# Reshaping a nanobody against a DUF7709 domain-containing protein

The target, a DUF7709 domain-containing protein: MTKVAGLDQLSVINQKVVGEGEVLPQVVLKDGSQVQTGTVATMLHNIELYNVGQRGQIEEELKIAIPTLVKVGLFDLFQVDEWINGTNAGRTFVGLHAKAYLQQKEQENN

The starting nanobody: QVQLVESGGGLVQPGGSLRLSCAASRSLSGISVVGWYRQAPGKERESVASHFSQIGDYYADSVKGRFTISRDNAKNTVYLQMNSLKPEDTAVYYCTTESLPDMSSSWGQGTQVTVSS

In silico complex, binder last:
């Protein structure tokens, strides 16, 4: 079982999108990776905040989510270039960091 | 760890220009993202310009067309050219580098830019 980077931070961050008393479990995927649930929902929420002008902590929260979003296959379905070439600022911010993350991981494997 | 030292800040009149420099203590050639953030009094720090290696340069809407990020790998230096400066650009500007697979970053000490008549 391998914790995906950002797991502990996401367990706190993702509480912002659920009601008081709700528990967002951490789950182990079929490949043995441990991920924090609620990460896509939190990304969508933070993109909305980014698009109305919030910065700072919102930027950090979006970046922290990238390893988990990659692991769960979000960018296999919605390729990063589709995020970067659009007109949505927050989506572009996520797409750029996801693309850089993927490129860096390829370099480490070589 | 890479150490970053910014320079080039100062007092400038509206409409003026400044060029910020950021000297890195070691090679930037393996760094995924280099960029500039700024923090105005009472506000959160925000991204201003970012250079994503082999992807491109990206800018906050408030500075597009006025600011240009560049880097000189031979000198291990990142630059921010700031043209048509406005009072709203007054802030401390920080140089950053990011290593994305391990989610780590390095920050300089900041350089003050003040745009005032």
């Amino acid at each position: 079982m391998t914790k995906v980077a950002g797991l502990d931070q996401l367990s706190v961050i993702n509480q912002k999108v659920v009601g008081e008393g709700e528990v967002l479990p951490q789950v182990v995927l079929k490949d043995g990776s441990q991920v924090q649930t609620g990460t896509v929902a939190t990304m969508l929420h933070n993109i909305e905040l980014y698009n109305v002008g919030q910065r700072g902590q919102i930027e950090e929260e979006l970046k922290i989510a990238i390893p988990t979003l990659v692991k769960v296959g979000l960018f296999d379905l919605f390729q990063v270039d589709e995020w970067i070439n659009g007109t949505n600022a927050g989506r572009t911010f996520v797409g750029l960091h996801a693309k850089a993350y993927l490129q860096q991981k390829e370099q480490e494997n070589n | 760890q890479v150490q970053l030292v910014e320079s080039g800040g100062g007092l400038v009149q509206p409409g003026g220009s400044l060029r910020l420099s950021c000297a890195a203590s070691r090679s930037l050639s393996g760094i995924s993202v280099v960029g500039w953030y700024r923090q105005a009094p009472g506000k959160e720090r925000e991204s201003v310009a970012s250079h994503f290696s082999q992807i491109g340069d990206y800018y906050a809407d408030s500075v597009k067309g006025r600011f240009t990020i560049s880097r000189d790998n031979a000198k291990n230096t990142v630059y921010l050219q700031m043209n048509s400066l406005k009072p709203e650009d007054t802030a401390v500007y920080y140089c950053t580098t990011e290593s994305l697979p391990d989610m780590s970053s390095s920050w300089g000490q900041g350089t003050q830019v003040t745009v005032s008549s």

The site was mostly helical, including the target's Glu59 to Pro67 and Leu96 to Glu108. The nanobody met it with its three binding loops (CDR1, CDR2 and CDR3) and with framework residues. All structures and binding effects here came from computation, not experiment. Residues are numbered sequentially along each chain, not by an antibody scheme.

## Variant 1

Mutating glutamate 98 to serine and proline 101 to asparagine, both in CDR3, gave a much weaker predicted binder. Glu98 had formed a salt bridge with the target's Lys63, and Pro101 had rested against its Lys105 and Glu108. Serine cannot supply that charge, but the variant could not be placed reliably, so the cause stayed uncertain.

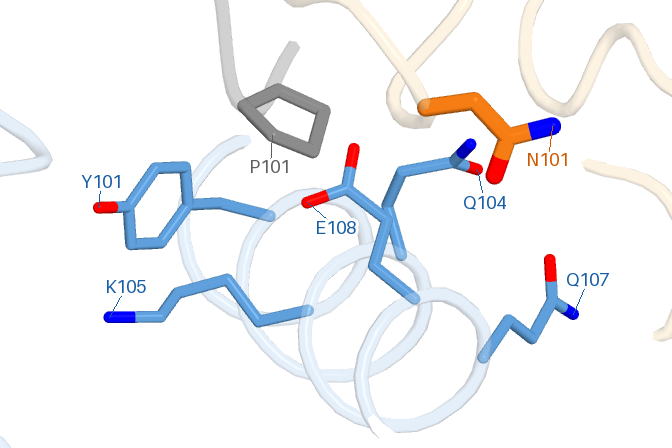
Proline 101 to asparagine, overlaid on the earlier pose near the target's Lys105 and Glu108, with the old side chain gray, the new one orange and target residues blue. These views use one predicted model apiece and draw its polar contacts as dashes; the text goes by what most predictions agree on, which may be fewer bonds.

## Variant 2

Glycine 30 to asparagine in CDR1, with tyrosine 58 to valine in CDR2, left the expected binding about the same. Asn30 gained a backbone hydrogen bond to the target's Gln104, while the smaller Val58 only grazed Leu96, where tyrosine had packed. Gains and losses may have cancelled, and neither mutation was kept.

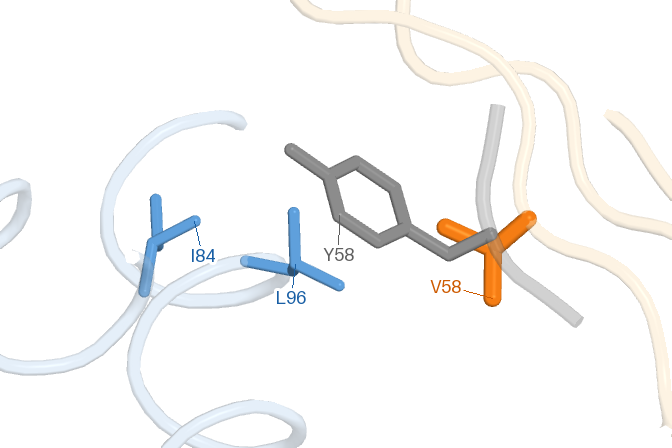
Tyrosine 58 to valine, beside the target's Ile84 and Leu96.

## Variant 3

With methionine 103 changed to leucine in CDR3, the nanobody was expected to be a stronger binder. Methionine had lain against the target's Lys63 and Pro67, whereas leucine touched Ala5, Ile64 and Pro67. Its branched, less flexible side chain probably suited this nonpolar patch better. This became the best design so far.

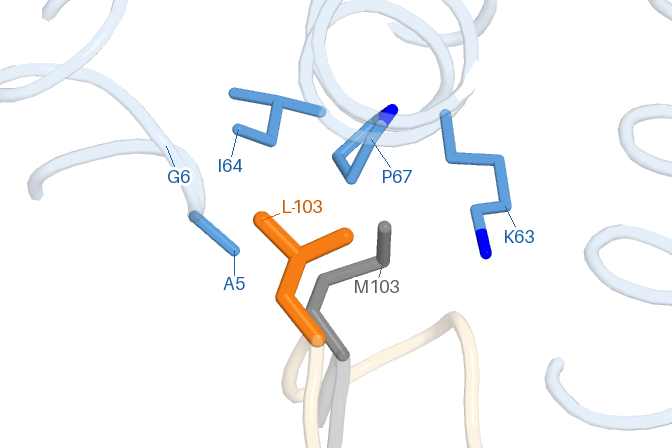
Methionine 103 to leucine, among the target's Ala5, Lys63, Ile64 and Pro67.

## Variant 4

Isoleucine 55 to phenylalanine in CDR2, plus leucine 100 to phenylalanine and proline 101 to tyrosine in CDR3, made a far weaker predicted binder. The original residues had lined the target helix from His97 to Lys105. The added rings may have crowded it, but no dependable pose emerged to show which mattered.

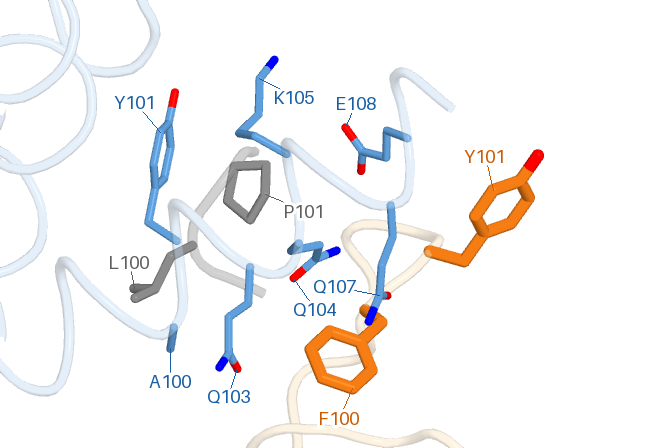
Leucine 100 to phenylalanine and proline 101 to tyrosine, overlaid on the earlier pose by the target's Ala100, Tyr101 and Gln104.

## Variant 5

Phenylalanine 52 to alanine in CDR2 and leucine 100 to lysine in CDR3 were expected to weaken binding greatly. Phe52 had covered the target's Leu96, His97 and Ala100, and Leu100 its His97, Ala100 and Tyr101. The binding mode became uncertain, plausibly because a ring was removed and a charge placed against a largely nonpolar surface.

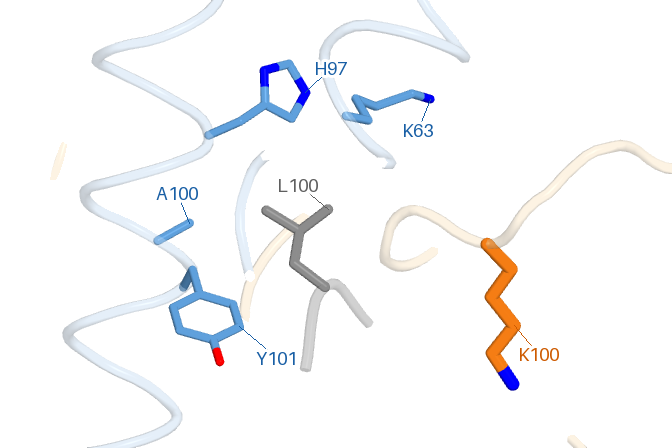
Leucine 100 to lysine, overlaid on the earlier pose near the target's Lys63, His97 and Tyr101.

## Variant 6

A variant carrying phenylalanine 52 to proline and, in CDR3, serine 99 to threonine was expected to be a much weaker binder. It had no convincing pose. Ser99 had only brushed the target's Gln104, so losing the ring against Leu96, His97 and Ala100 seemed the likelier cause.

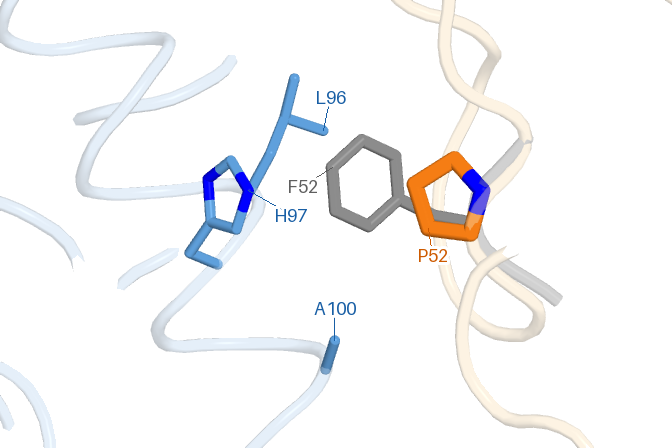
Phenylalanine 52 to proline, overlaid on the earlier pose by the target's Leu96, His97 and Ala100.

## Variant 7

Valine 33 to isoleucine in CDR1, paired with tyrosine 58 to asparagine, produced a stronger predicted binder. The longer Ile33 packed against the target's Ala100, which valine had scarcely reached. Asn58 kept contact with Leu96 but gave up the tyrosine's hydrogen bond to Tyr50 and its packing against Phe93. The fuller cover of Ala100 may have helped, though the effects were not separated. Both mutations were carried forward.

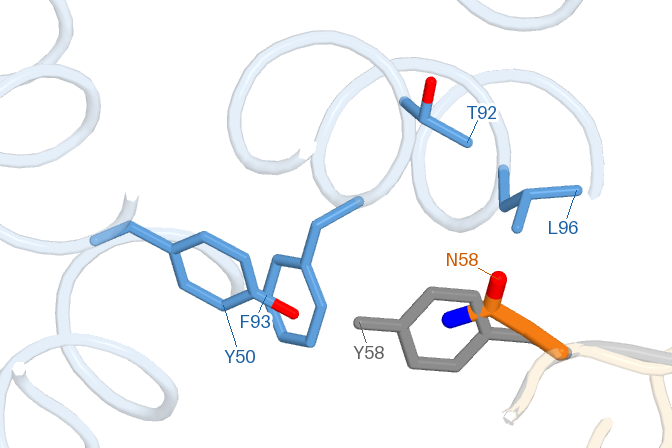
Tyrosine 58 to asparagine, near the target's Tyr50, Phe93 and Leu96.

## Variant 8

After glycine 30 to serine and phenylalanine 52 to tryptophan, the modelled binding was far weaker. Gly30 had made no lasting contact, while Phe52 had sat against the target's Leu96 and His97. No reliable pose was found. Tryptophan may have been too bulky, though serine could also have altered CDR1.

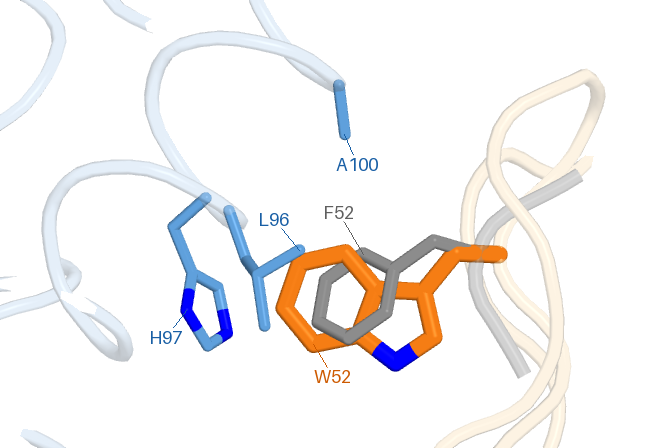
Phenylalanine 52 to tryptophan, by the target's Leu96, His97 and Ala100.

## Variant 9

Glutamate 98 to glutamine, together with leucine 100 to isoleucine, was expected to give a much weaker binder. Ile100 kept leucine's contacts with the target's Ala100, Tyr101 and Gln104. Gln98, similar to glutamate in shape but neutral, lost the salt bridge and hardly met Lys63, which pointed to the missing charge as the cause.

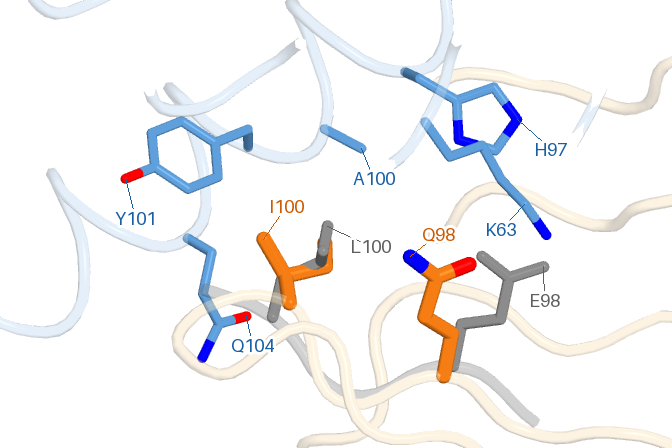
Leucine 100 to isoleucine and glutamate 98 to glutamine, near the target's Lys63, His97 and Tyr101.

## Variant 10

Serine 32 to isoleucine in CDR1, leucine 100 to isoleucine and proline 101 to alanine together yielded a stronger predicted binder. Ile32 traded a hydrogen bond to the target's Gln104 for packing against Ala100, Gln103 and Gln104. Ile100 reached Lys63, Ile66, Pro67 and His97 while still touching Tyr101. Ala101 formed a backbone hydrogen bond to Gln104, perhaps because alanine has the amide hydrogen that proline lacks.

No single mutation could be credited, but the tolerance of Ile100 here added to the suspicion of Gln98 in variant 9. All three joined the best design so far.

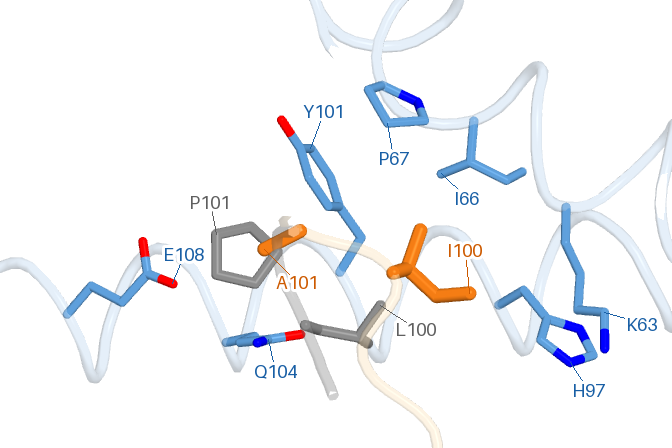
Leucine 100 to isoleucine and proline 101 to alanine, among the target's Lys63, Ile66, Pro67, Tyr101 and Gln104.

## Variant 11

On its own, phenylalanine 52 to threonine made the nanobody a far weaker predicted binder, with no credible pose. This isolated the position's importance. A small, polar side chain presumably could not replace the ring's cover of the target's Leu96, His97 and Ala100.

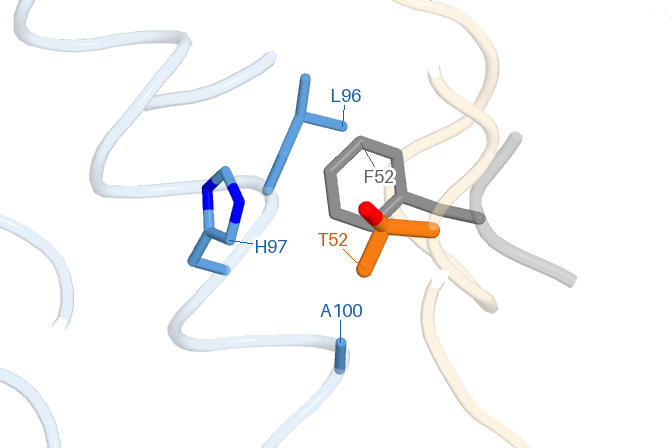
Phenylalanine 52 to threonine, overlaid on the earlier pose by the target's Leu96, His97 and Ala100.

## Variant 12

Expected binding fell steeply with phenylalanine 52 to glutamine and isoleucine 100 to tyrosine. The original side chains had flanked the target's His97, and without them the pose was uncertain. Polar glutamine was probably a poor match for Leu96 and Ala100, and tyrosine may have overfilled the space by Ile66 and Tyr101.

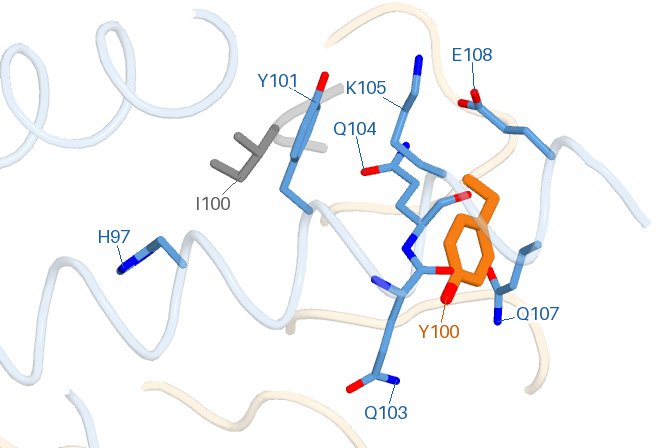
Isoleucine 100 to tyrosine, overlaid on the earlier pose near the target's His97, Tyr101 and Gln104.

## Variant 13

Glutamine 54 to glycine in CDR2, with serine 99 to asparagine, was expected to make a stronger binder. Position 54 only skimmed the target's Gln103 before and after, and Asn99 packed against Gln104 where serine had hydrogen bonded. Elsewhere, the nanobody's Gly30 gained a backbone hydrogen bond to the target's Gln107, while Ala101 lost its own to Gln104. These exchanges did not clearly explain the gain. Both mutations were kept.

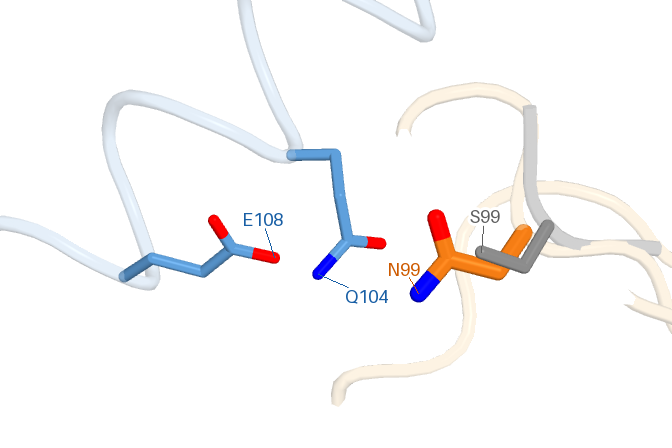
Serine 99 to asparagine, beside the target's Gln104 and Glu108.

## Variant 14

Changing leucine 103 to proline gave a much weaker predicted binder. Leucine's packing against the target's Ala5, Ile64 and Pro67 vanished, and CDR1 lost its hold on Gln107. Proline was probably too short to reach the patch and may have bent CDR3.

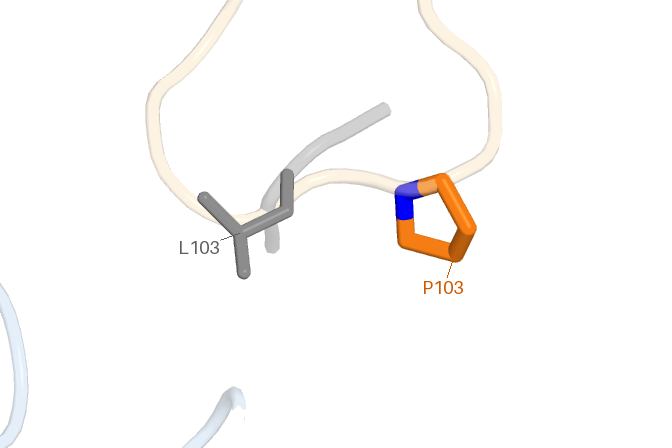
Leucine 103 to proline, with the old binder overlaid on the new pose and no target residue near enough to draw.

## Variant 15

Alanine 101 to tyrosine was expected to be neither a stronger nor a weaker binder. The new ring kept alanine's contacts with the target's Tyr101, Gln104 and Lys105 and added Glu108. The position apparently had room, so this tyrosine was unlikely to explain variant 4 alone. Alanine was retained.

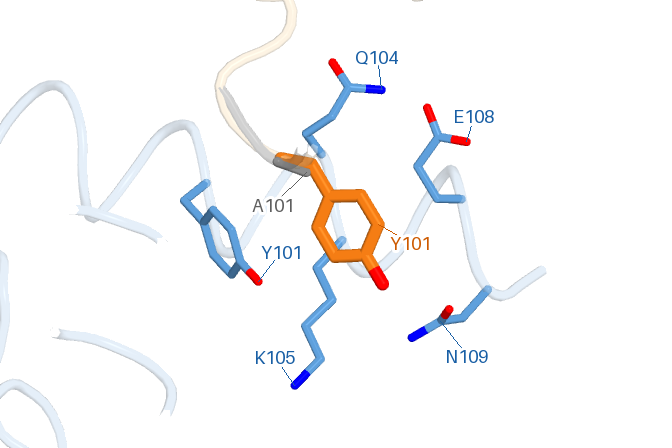
The nanobody's alanine 101 to tyrosine, by the target's Tyr101, Gln104, Lys105 and Glu108.

## Variant 16

Phenylalanine 52 to glutamate and asparagine 58 to arginine led to a far weaker predicted binder. Both original residues had packed against the target's Leu96. Placing charges by this nonpolar residue was probably costly, although no trustworthy pose was available to confirm it.

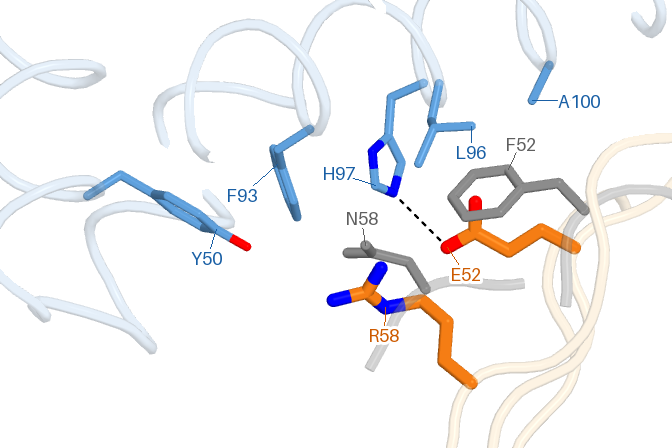
Phenylalanine 52 to glutamate and asparagine 58 to arginine, overlaid on the earlier pose near the target's Phe93, Leu96 and His97.

## What the predictions favored

The best design overall was variant 13: QVQLVESGGGLVQPGGSLRLSCAASRSLSGIIIVGWYRQAPGKERESVASHFSGIGDNYADSVKGRFTISRDNAKNTVYLQMNSLKPEDTAVYYCTTENIADLSSSWGQGTQVTVSS

It carried Ile32, Ile33, Gly54, Asn58, Asn99, Ile100, Ala101 and Leu103. Its interface was modelled with confidence, and it was expected to be a far stronger binder than the starting nanobody.

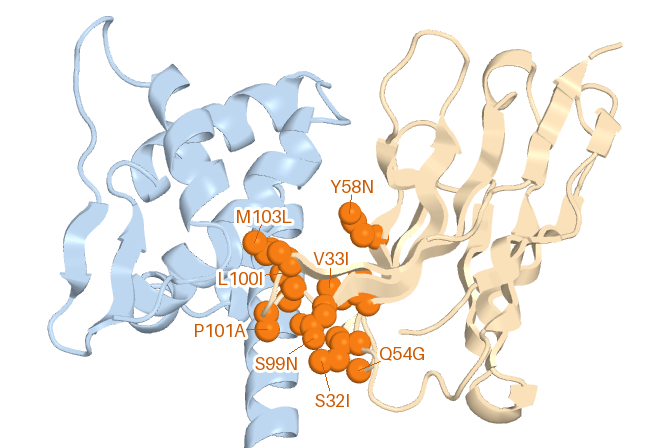
The final complex, with the target pale blue, the nanobody pale orange and side chains that differ from the start as orange spheres.

The predictions favored nonpolar side chains of closely matched size. Phe52 covered the target's Leu96, His97 and Ala100, and every variant replacing it was expected to bind far more weakly. Leu103 suited the patch of Ala5, Ile64 and Pro67. Isoleucines at nanobody positions 32, 33, 55 and 100 gathered around the target's Ala100, though none was tested alone.

The predictions also favored a negative charge at position 98, facing the target's Lys63. The framework's Tyr37, Glu44 and Ser47 supplied hydrogen bonds nearby but were never varied. Positions 58 and 101 appeared more tolerant. The changes to avoid were replacing Phe52, neutralizing Glu98, putting proline at 103 and, less certainly, placing a ring or a charge at 100.